# Designing an antibody against a Xanthomonas LprI family protein

Our target was a lysozyme inhibitor LprI family protein from Xanthomonas: MDLATTAQSNACWTKEVAQSQAHLNDYLQAARTRALTDFGLSADAFDAAQAAWRTYSERQCGNVRVLWGTASVALAKAASCRVDLNDQRSHDLWKSYLTYADRTPSIMPEPALRSGK

We started from this antibody Fv, with its heavy chain (HC) and light chain (LC) each numbered sequentially: VH: EVQLVESGGGVVQPGRSLRLSCAASGFTETILFSHWVRQAPGKGLEWVAVIGNSGGTTYYADSVKGRFTISRDNSKSTLYLQMNNLRAEDTAVYYCARYGLPARRRRGGPLYYREYWGQGTLVTVSS VL: QSVLTQPPSVSAAPGQKVTISCSGSSSIIDDFIVSWYQQLPGTAPKLLIYDNSNRPSGIPDRFSGSKSGTSATLGITGLQTGDEADYYCGTYDSKNGRLVFGGGTKLTVL

The predicted pose of the binder on its target:
């Protein structure tokens, strides 16, 4: 029972991580395009910031997994960490690159943030 | 030159499935959004679905949610609409439309969208 | 309930002027940016006006657009028989990630 329940939970989190990553990729591509075309940011500068974020997020969620050790929930906690960081990054990219200072509608919908519990 | 060509329309019975394709060519800019828009005979335009360029952002009209799936294959420059459990009210010409990044050509200038539409493909759902 | 409302038809004689209205809910489209489309019989929609009032290259200046609050207007002067078409207003609903169209207006040139 616990193994079947744990396996179902892990499969669900794998799908949630993949969905949050694909969602982030759409915001990332739009933000990069606007940064380069409208703000004059270099590709190197934009890509370096994103690479630094990726390194941070991998280390942070790696630490979360270590905190839970061999507990059956450890993969779910690491996956939740990935989803939360992906969603926050999508929102940060939206706010920084995909909005306008005036009342012009944003380029993409505001990404939902998961409120922490 | 930019072209969008829809295909896969036809006559089907209610409850059946169809898959529409939209082949794109001649694009040199990044397309942020790809849409399906339909028009029933004698009726107005109805938005159906949208997909982001990486495929991670999708939204559907309530009338098709759960029955239709938008997808894309960037290696073939092709947009798809999988239509399951078709109903008579799904009878329409289906257009694909692509939208680039909205931009201002100069500071404070008008916001414009580079948009492209195909010629449409007819889907008829009847007994 | 429709988000954008247009009159179902308008008519006028060649050389005359018409206007076509497009109204939206202020709670949903408070800052909406309006496009107008011309659809000739048997064809795909063609962009006529973007960003409320701007014409793409190749659209004559007898077509005009304006917006006040959540209401927009397409104006056509010097009507020609070739202007007989369906006209749609549309907007990008950034909150819901969708395109929204008015019900369309049939222009008859008599």
């Amino acid at each position: 029972m616990d193994l079947a329940t744990t396996a179902q939970s892990n499969a669900c989190w794998t799908k949630e991580v993949a969905q949050s990553q694909a969602h982030l990729n759409d915001y990332l591509q739009a933000a990069r395009t606007r940064a380069l075309t409208d703000f004059g940011l270099s590709a190197d500068a934009f890509d370096a910031a994103q690479a630094a974020w990726r390194t941070y997020s991998e280390r942070q969620c790696g630490n979360v997994r270590v905190l839970w050790g061999t507990a059956s929930v450890a993969l779910a906690k690491a996956a939740s960490c990935r989803v939360d960081l992906n969603d926050q990054r999508s929102h940060d990219l939206w706010k920084s690159y995909l909005t306008y200072a005036d009342r012009t509608p944003s380029i993409m919908p505001e990404p939902a943030l998961r409120s922490g519990k | 030159e930019v072209q969008l060509v829809e295909s896969g329309g036809g006559v089907v019975q209610p409850g059946r499935s169809l898959r529409l394709s939209c082949a794109a060519s001649g694009f040199t800019e990044t397309i942020l959004f790809s849409h399906w828009v339909r028009q029933a005979p004698g009726k107005g335009l109805e938005w159906v679905a949208v997909i982001g360029n990486s495929g991670g952002t999708t939204y559907y009209a309530d009338s098709v949610k759960g029955r239709f799936t938008i997808s894309r294959d960037n290696s073939k420059s092709t947009l798809y609409l999988q239509m399951n459990n078709l109903r008579a009210e799904d009878t329409a010409v289906y257009y694909c439309a692509r939208y680039g990044l909205p931009a201002r050509r100069r500071r404070g200038g008008p916001l414009y969208y580079r948009e492209y539409w195909g010629q449409g493909t007819l889907v008829t759902v009847s007994s | 309930q429709s988000v954008l409302t247009q009159p179902p038809s308008v008519s006028a004689a060649p050389g005359q002027k018409v206007t076509i209205s497009c109204s939206g809910s202020s709670s949903i489209i408070d800052d909406f940016i309006v496009s107008w489309y011309q659809q000739l019989p048997g064809t795909a929609p063609k962009l006529l006006i973007y960003d409320n009032s701007n014409r793409p290259s190749g659209i004559p200046d007898r077509f005009s657009g304006s917006k006040s609050g959540t209401s927009a207007t397409l104006g056509i002067t010097g009507l020609q028989t070739g202007d007989e078409a369906d006209y749609y207003c549309g907007t990008y609903d950034s909150k819901n990630g969708r395109l929204v169209f008015g019900g369309g207006t049939k222009l008859t040139v008599l």

Every structure, and every verdict on whether a swap helped or hurt binding, came from computation rather than measurement.

## CDR-H2 and the surrounding loops

The first design made three swaps in CDR-H2: HC Asn53 to Asp, Gly56 to Asn and Tyr59 to Leu. Asn53 had hydrogen-bonded to target Gln29, the Gly56 backbone had bonded to target Asp26, and Tyr59 had rested on target Pro109. As a result of these swaps, much of the predicted affinity was lost. No reliable complex emerged, so we kept the starting antibody. Perhaps a new carboxylate so near target Asp26 was repelled.

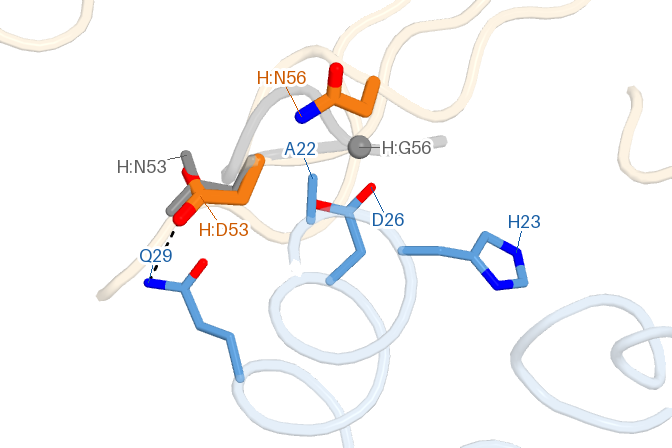
HC Asn53 to Asp and Gly56 to Asn near target Asp26 and Gln29, with old side chains gray, new ones orange and target residues blue. Here and below, any dashes link polar atoms that lie close in one sampled model; some don't hold up in repeat predictions, and the text doesn't count them.

Next came HC Phe33 to Tyr in CDR-H1, HC Ala103 to Leu in CDR-H3 and LC Tyr92 to Phe in CDR-L3. Phe33 had lain against target Met108, Ala103 had lacked a steady partner, and Tyr92 had hydrogen-bonded to the backbone of target Ile107. The computed change in binding was an increase, and this became the working design. Tyr33 stayed on Met108, Phe92 only grazed Ile107, and Leu103 reached target Thr37 and Asp38. LC Ser94 also gained a hydrogen bond to the backbone of target Ser106. Leucine's longer reach plausibly helped, though no swap was tested alone.

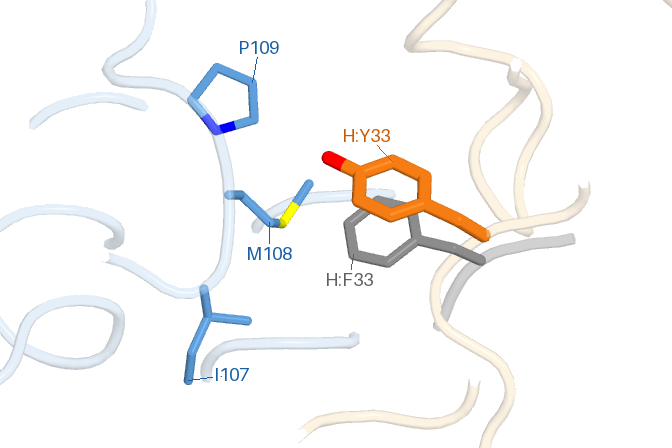
HC Phe33 to Tyr beside target Ile107, Met108 and Pro109.

On that background we tried HC Thr57 to Ile, HC Tyr112 to Asn and LC Asp31 to Asn. Thr57 had touched target His23 and held target Asp26 through both backbone and hydroxyl. Tyr112, in CDR-H3, had made no lasting contact, and Asp31, in CDR-L1, had brushed target Arg103 and Pro105. Our model suggested that the trio greatly hindered recognition. Ile57 gave up the hydroxyl bond but met target Tyr27, Asn31 settled on Pro105, and HC Leu101 left target Arg34. These shifts did not single out a cause.

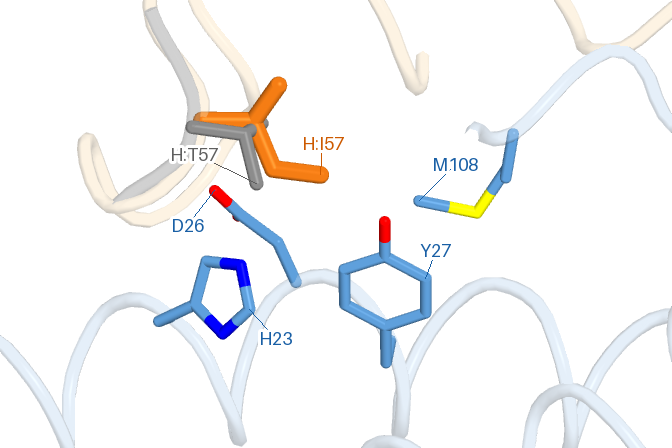
HC Thr57 to Ile near target His23, Asp26 and Tyr27.

We then paired HC Ser54 to Arg with LC Gly97 to Ser. Ser54 had nestled against target Asn25 and Asp26, bonding to the latter, while Gly97 had skimmed target Pro109. With these swaps, predicted affinity fell sharply, and the model could not place the antibody with confidence. Arginine might have seemed a natural partner for aspartate, but this snug site may have had no room for it.

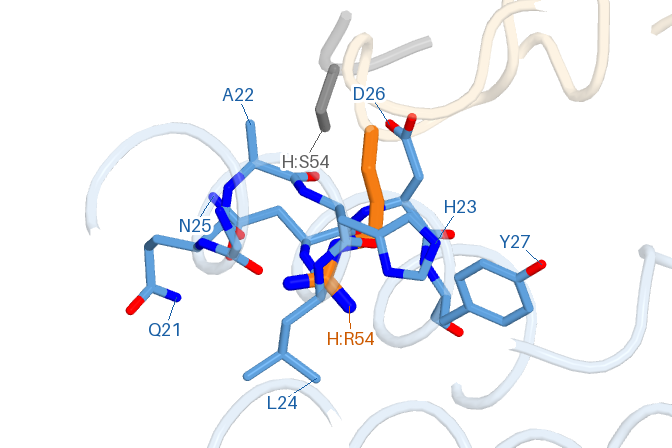
HC Ser54 to Arg, laid onto the earlier design's pose, near target Asn25 and Asp26.

## CDR-H1, CDR-H2 and the light chain rim

Another design combined HC Leu32 to Thr with LC Ser94 to Lys. Leu32 had leaned on target Met108, and Ser94 had bonded to the backbone of target Ser106. The computed effect on binding was a large decrease, with no trustworthy pose to inspect. Threonine offered less nonpolar surface, and lysine probably could not reproduce serine's short-range bond, so either could have loosened the hold on this target loop.

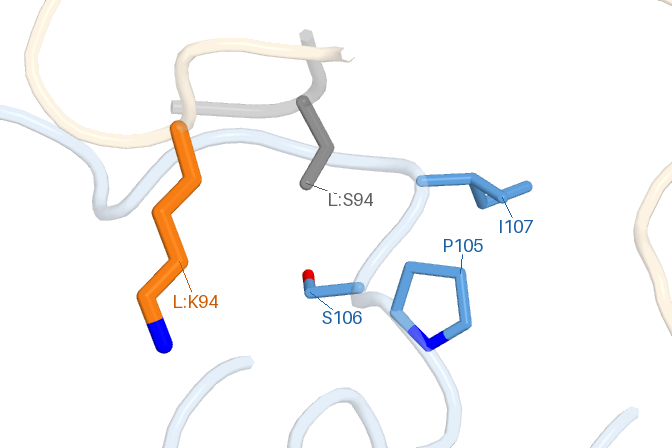
LC Ser94 to Lys beside target Pro105, Ser106 and Ile107.

Then came HC Asn53 to Arg, HC Pro102 to Leu and LC Asp31 to Glu. Asn53 had bonded to target Gln29, Pro102 had touched target Ile107 and made a backbone bond to target Tyr100, and Asp31 had sat at the fringe. Our model suggested that recognition suffered badly, and it settled on no clear arrangement. Crowding in CDR-H2 and a floppier CDR-H3 without its proline were both possible reasons.

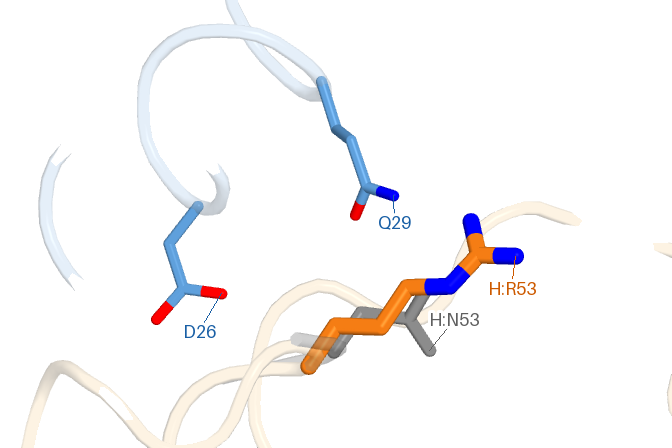
HC Asn53 to Arg near target Asp26 and Gln29.

The following design carried HC Thr30 to Phe, Tyr33 to Phe and Thr57 to Ile. The old residues had contacted, respectively, the target's Thr33, its Met108, and its His23 and Asp26. As a result of these swaps, predicted affinity was gained, and all three entered the working design. Phe30 spread across target Gln29, Ala30 and Thr33, Phe33 kept Met108, and Ile57 retained its backbone bond to Asp26 while reaching target Tyr27. Covering more of the helix with nonpolar side chains likely helped. Ile57 had now appeared in both a loss and a gain, a reminder that companion swaps mattered.

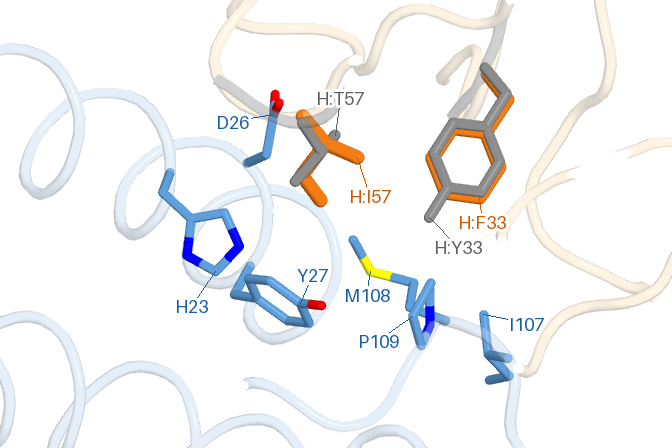
HC Thr57 to Ile and Tyr33 to Phe near target Asp26, Tyr27 and Met108.

We next tried HC Phe30 to Thr, HC Gly100 to Ala and LC Ile29 to Asp. Only Phe30, lying along the target helix, had made steady contact. The computed change in binding was a decrease. Thr30 held only target Gln29, Asp29 found target Pro105, and HC Arg104 lost a salt bridge to target Asp102. The smaller footprint hinted that the ring had been useful, although the other swaps could have contributed.

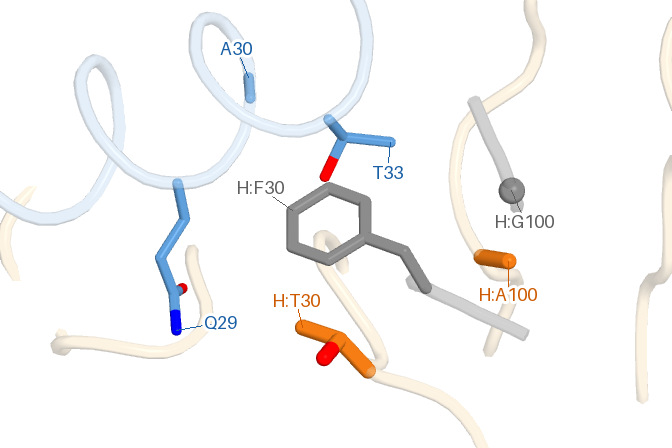
HC Phe30 to Thr and Gly100 to Ala, with target Gln29, Ala30 and Thr33.

Three tyrosines arrived together: HC Gly52 to Tyr, HC Gly56 to Tyr and LC Phe32 to Tyr. Gly52 had grazed target Asp26, Gly56 had bonded to it through the backbone, and Phe32 had rested on target Pro105. Our model suggested that these swaps strongly hindered recognition. Yet Tyr52 reached target Met108 and Pro109, Tyr56 reached target Gln19, Ala22 and His23, and Tyr32 kept Pro105. Meanwhile, HC Phe33 lost Met108, and HC Asn53 lost its backbone bond to Asp26. The added bulk apparently displaced contacts worth more than those it created.

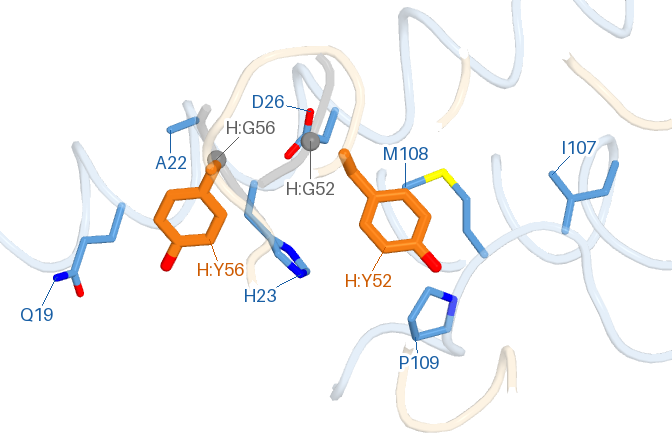
HC Gly52 to Tyr and Gly56 to Tyr near target His23, Asp26, Met108 and Pro109.

## CDR-H3 and its neighbors

The next design brought HC Ser54 to Glu, Leu101 to Tyr and Tyr113 to Arg. Ser54 had engaged target Asn25, Asp26 and Gln29, Leu101 had pressed against target Thr33 and Arg34, and Tyr113 had scarcely reached target Ile107. With these swaps, a great deal of predicted affinity was lost. Glu54 stayed in place without serine's hydrogen bond to Gln29, Tyr101 added Ile107, and Arg113 remained marginal. HC Tyr59 also slipped off target Pro109. A longer side chain at HC 54 may again have fitted poorly, this time also setting an acid beside Asp26.

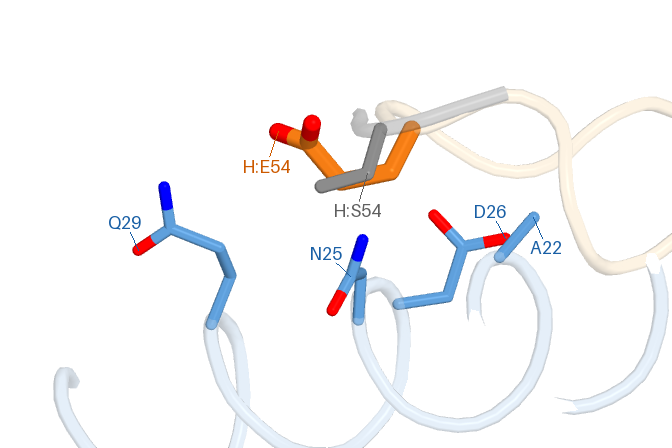
HC Ser54 to Glu beside target Asn25, Asp26 and Gln29.

We revisited HC Tyr112 to Asn and LC Asp31 to Asn, now with HC Ile57 already present. Tyr112 had no regular target partner, and Asp31 had only brushed target Pro105. The computed effect on binding was a decrease. Asn31 actually sat closer to target Arg103 and Pro105, and Asn112 made no steady contact, but LC Ser94 lost its bond to target Ser106. The contacts offered no clear explanation, though this pair probably contributed to the earlier loss alongside Ile57.

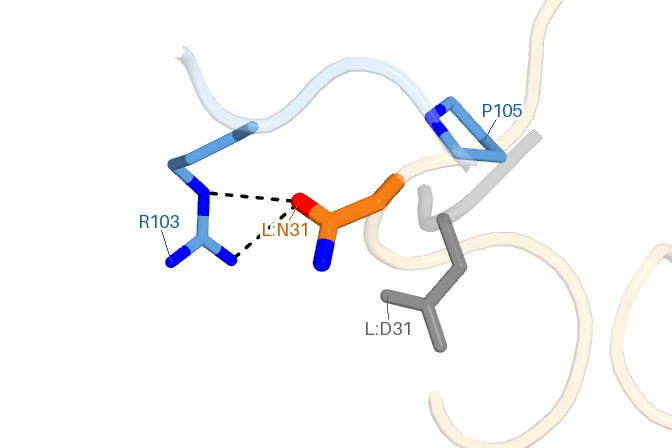
LC Asp31 to Asn near target Arg103 and Pro105.

Then we combined HC Gly55 to His with HC Arg104 to Met. The Gly55 backbone had bonded to target Asp26, while Arg104 had formed a salt bridge with target Asp102 and a hydrogen bond with target Thr104. Our model suggested that recognition was severely impaired, and it gave no dependable structure. Histidine may have strained the glycine-rich turn, and methionine could supply neither arginine's charge nor its hydrogen-bond donors.

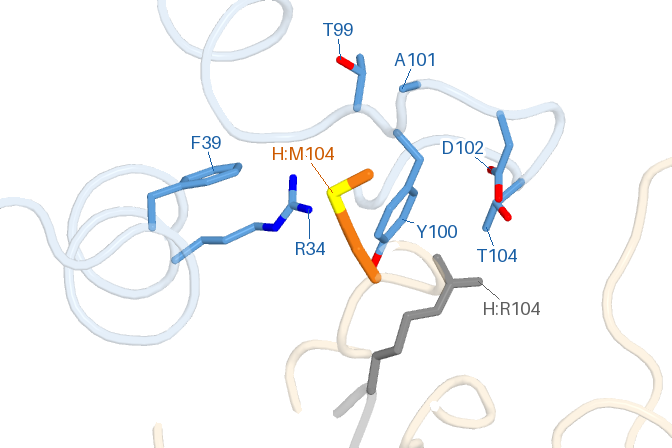
HC Arg104 to Met, laid onto the earlier design's pose, near target Tyr100, Asp102 and Thr104.

Another pairing was HC Asn53 to Asp with LC Ser94 to Gly. Asn53 had bonded to target Asp26 and Gln29, and Ser94 to the backbone of target Ser106. As a result, predicted affinity dropped steeply. Asp53 kept only the backbone bond to Asp26, neighboring HC Ser54 also let go of Gln29, and Gly94 merely skirted the target loop. Losing hydrogen bonds on two sides of the interface at once was a likely cause.

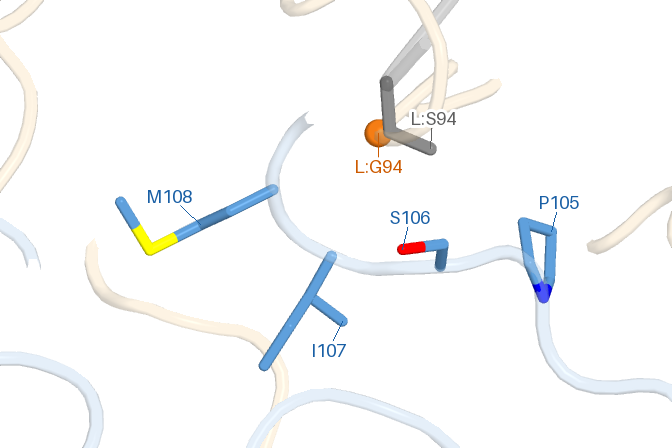
LC Ser94 to Gly beside target Ser106, Ile107 and Met108.

We moved on to HC Phe33 to Ile, Ser54 to Tyr and Arg104 to Leu. Phe33 had covered target Met108, Ser54 had sat among target Asn25, Asp26 and Gln29, and Arg104 had held target Asp102 and Thr104. The computed change in binding was a large decrease. Ile33 hardly reached Met108, Tyr54 made no hydrogen bond to Gln29, and Leu104 only brushed target Thr37 and Asp38. Each swap surrendered an interaction, so the damage may have been shared.

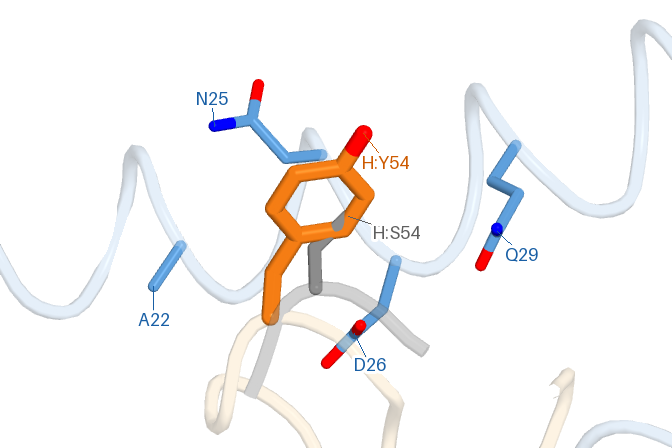
HC Ser54 to Tyr near target Asn25, Asp26 and Gln29.

Next were HC Gly56 to Arg, HC Pro102 to Ser and LC Asn96 to Leu. Gly56 had offered its backbone to target Asp26, Pro102 had lain against target Ile107, and Asn96 had skimmed target Pro109. Our model suggested that these swaps greatly weakened recognition, leaving the pose uncertain. Since glycine and proline often set a loop's shape, replacing them may have distorted both HC loops.

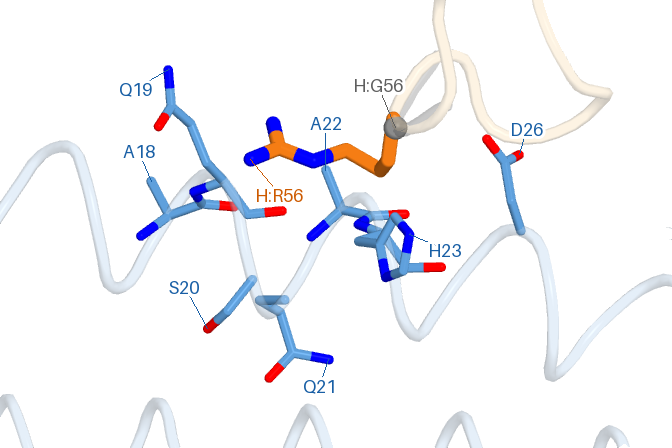
HC Gly56 to Arg, laid onto the earlier design's pose, near target Ala22, His23 and Asp26.

Within CDR-H3, we tried HC Tyr99 to Gln and Leu111 to Gly. Tyr99 had made no steady contact, whereas Leu111 had rested on target Tyr100 and Thr104. With these swaps, predicted affinity was gained, and this became the working design. Neither new residue engaged the target steadily. Instead, HC Leu103 settled on target Thr37 and Asp38, and HC Arg104 traded its bonds to target Asp102 and Thr104 for a backbone bond to Asp38. The benefit seemed indirect, perhaps from letting the loop shift toward the end of the target helix.

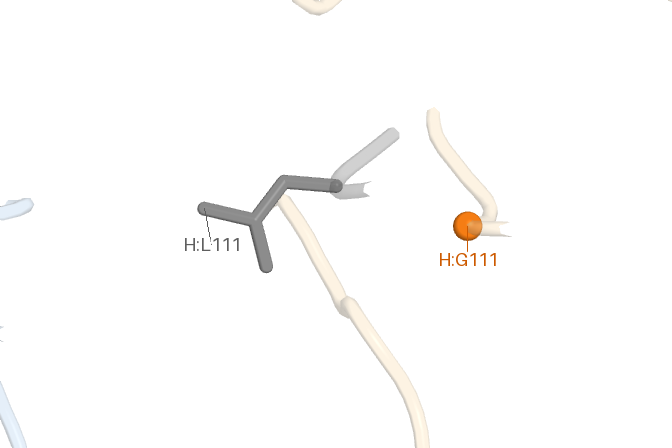
HC Leu111 to Gly, with the old binder laid onto the new pose and no target residue close enough to draw.

## The interface as a whole

That design was the best overall, with predicted binding far better than at the start. It carried HC Thr30 to Phe, Thr57 to Ile, Tyr99 to Gln, Ala103 to Leu and Leu111 to Gly, plus LC Tyr92 to Phe.

Its sequence was: VH: EVQLVESGGGVVQPGRSLRLSCAASGFTEFILFSHWVRQAPGKGLEWVAVIGNSGGITYYADSVKGRFTISRDNSKSTLYLQMNNLRAEDTAVYYCARQGLPLRRRRGGPGYYREYWGQGTLVTVSS VL: QSVLTQPPSVSAAPGQKVTISCSGSSSIIDDFIVSWYQQLPGTAPKLLIYDNSNRPSGIPDRFSGSKSGTSATLGITGLQTGDEADYYCGTFDSKNGRLVFGGGTKLTVL

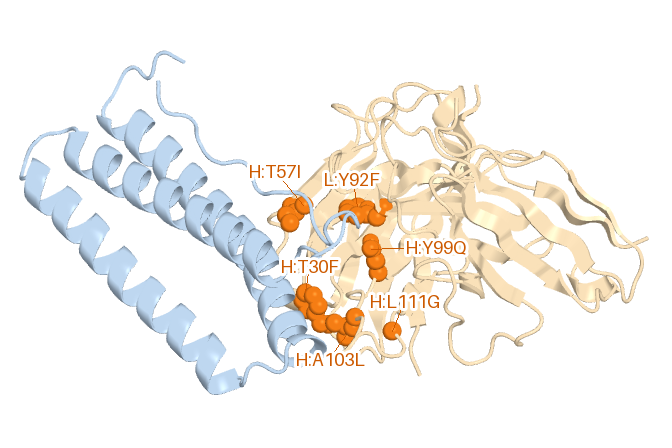
The final complex, with the target pale blue, the binder pale orange and side chains that differ from the start as orange spheres.

So what did this target want? Because swaps always came in groups, each preference remained an inference. The predictions favored a compact CDR-H2 that presented its backbone to target Asp26, with HC Asn53 and Ser54 hydrogen-bonding to target Gln29 and glycines at HC 52, 55 and 56.

Around that polar center, they favored nonpolar and aromatic cover: HC Phe30, Ile57, Leu101 and Leu103 along the target helix, and HC Pro102, Leu32, Phe33 and Tyr59 over target Ile107 to Pro109. At the rim, they favored the small hydroxyl of LC Ser94 at target Ser106 and the acid of LC Asp31 opposite target Arg103. Arginine stayed at HC 104, although its salt bridge proved dispensable as CDR-H3 engaged target Asp38.

The predictions argued against adding bulk or charge at HC 52 to 56, replacing HC Pro102 or LC Ser94, and chasing new contacts at the expense of the hydrogen bonds to target Asp26 and Gln29.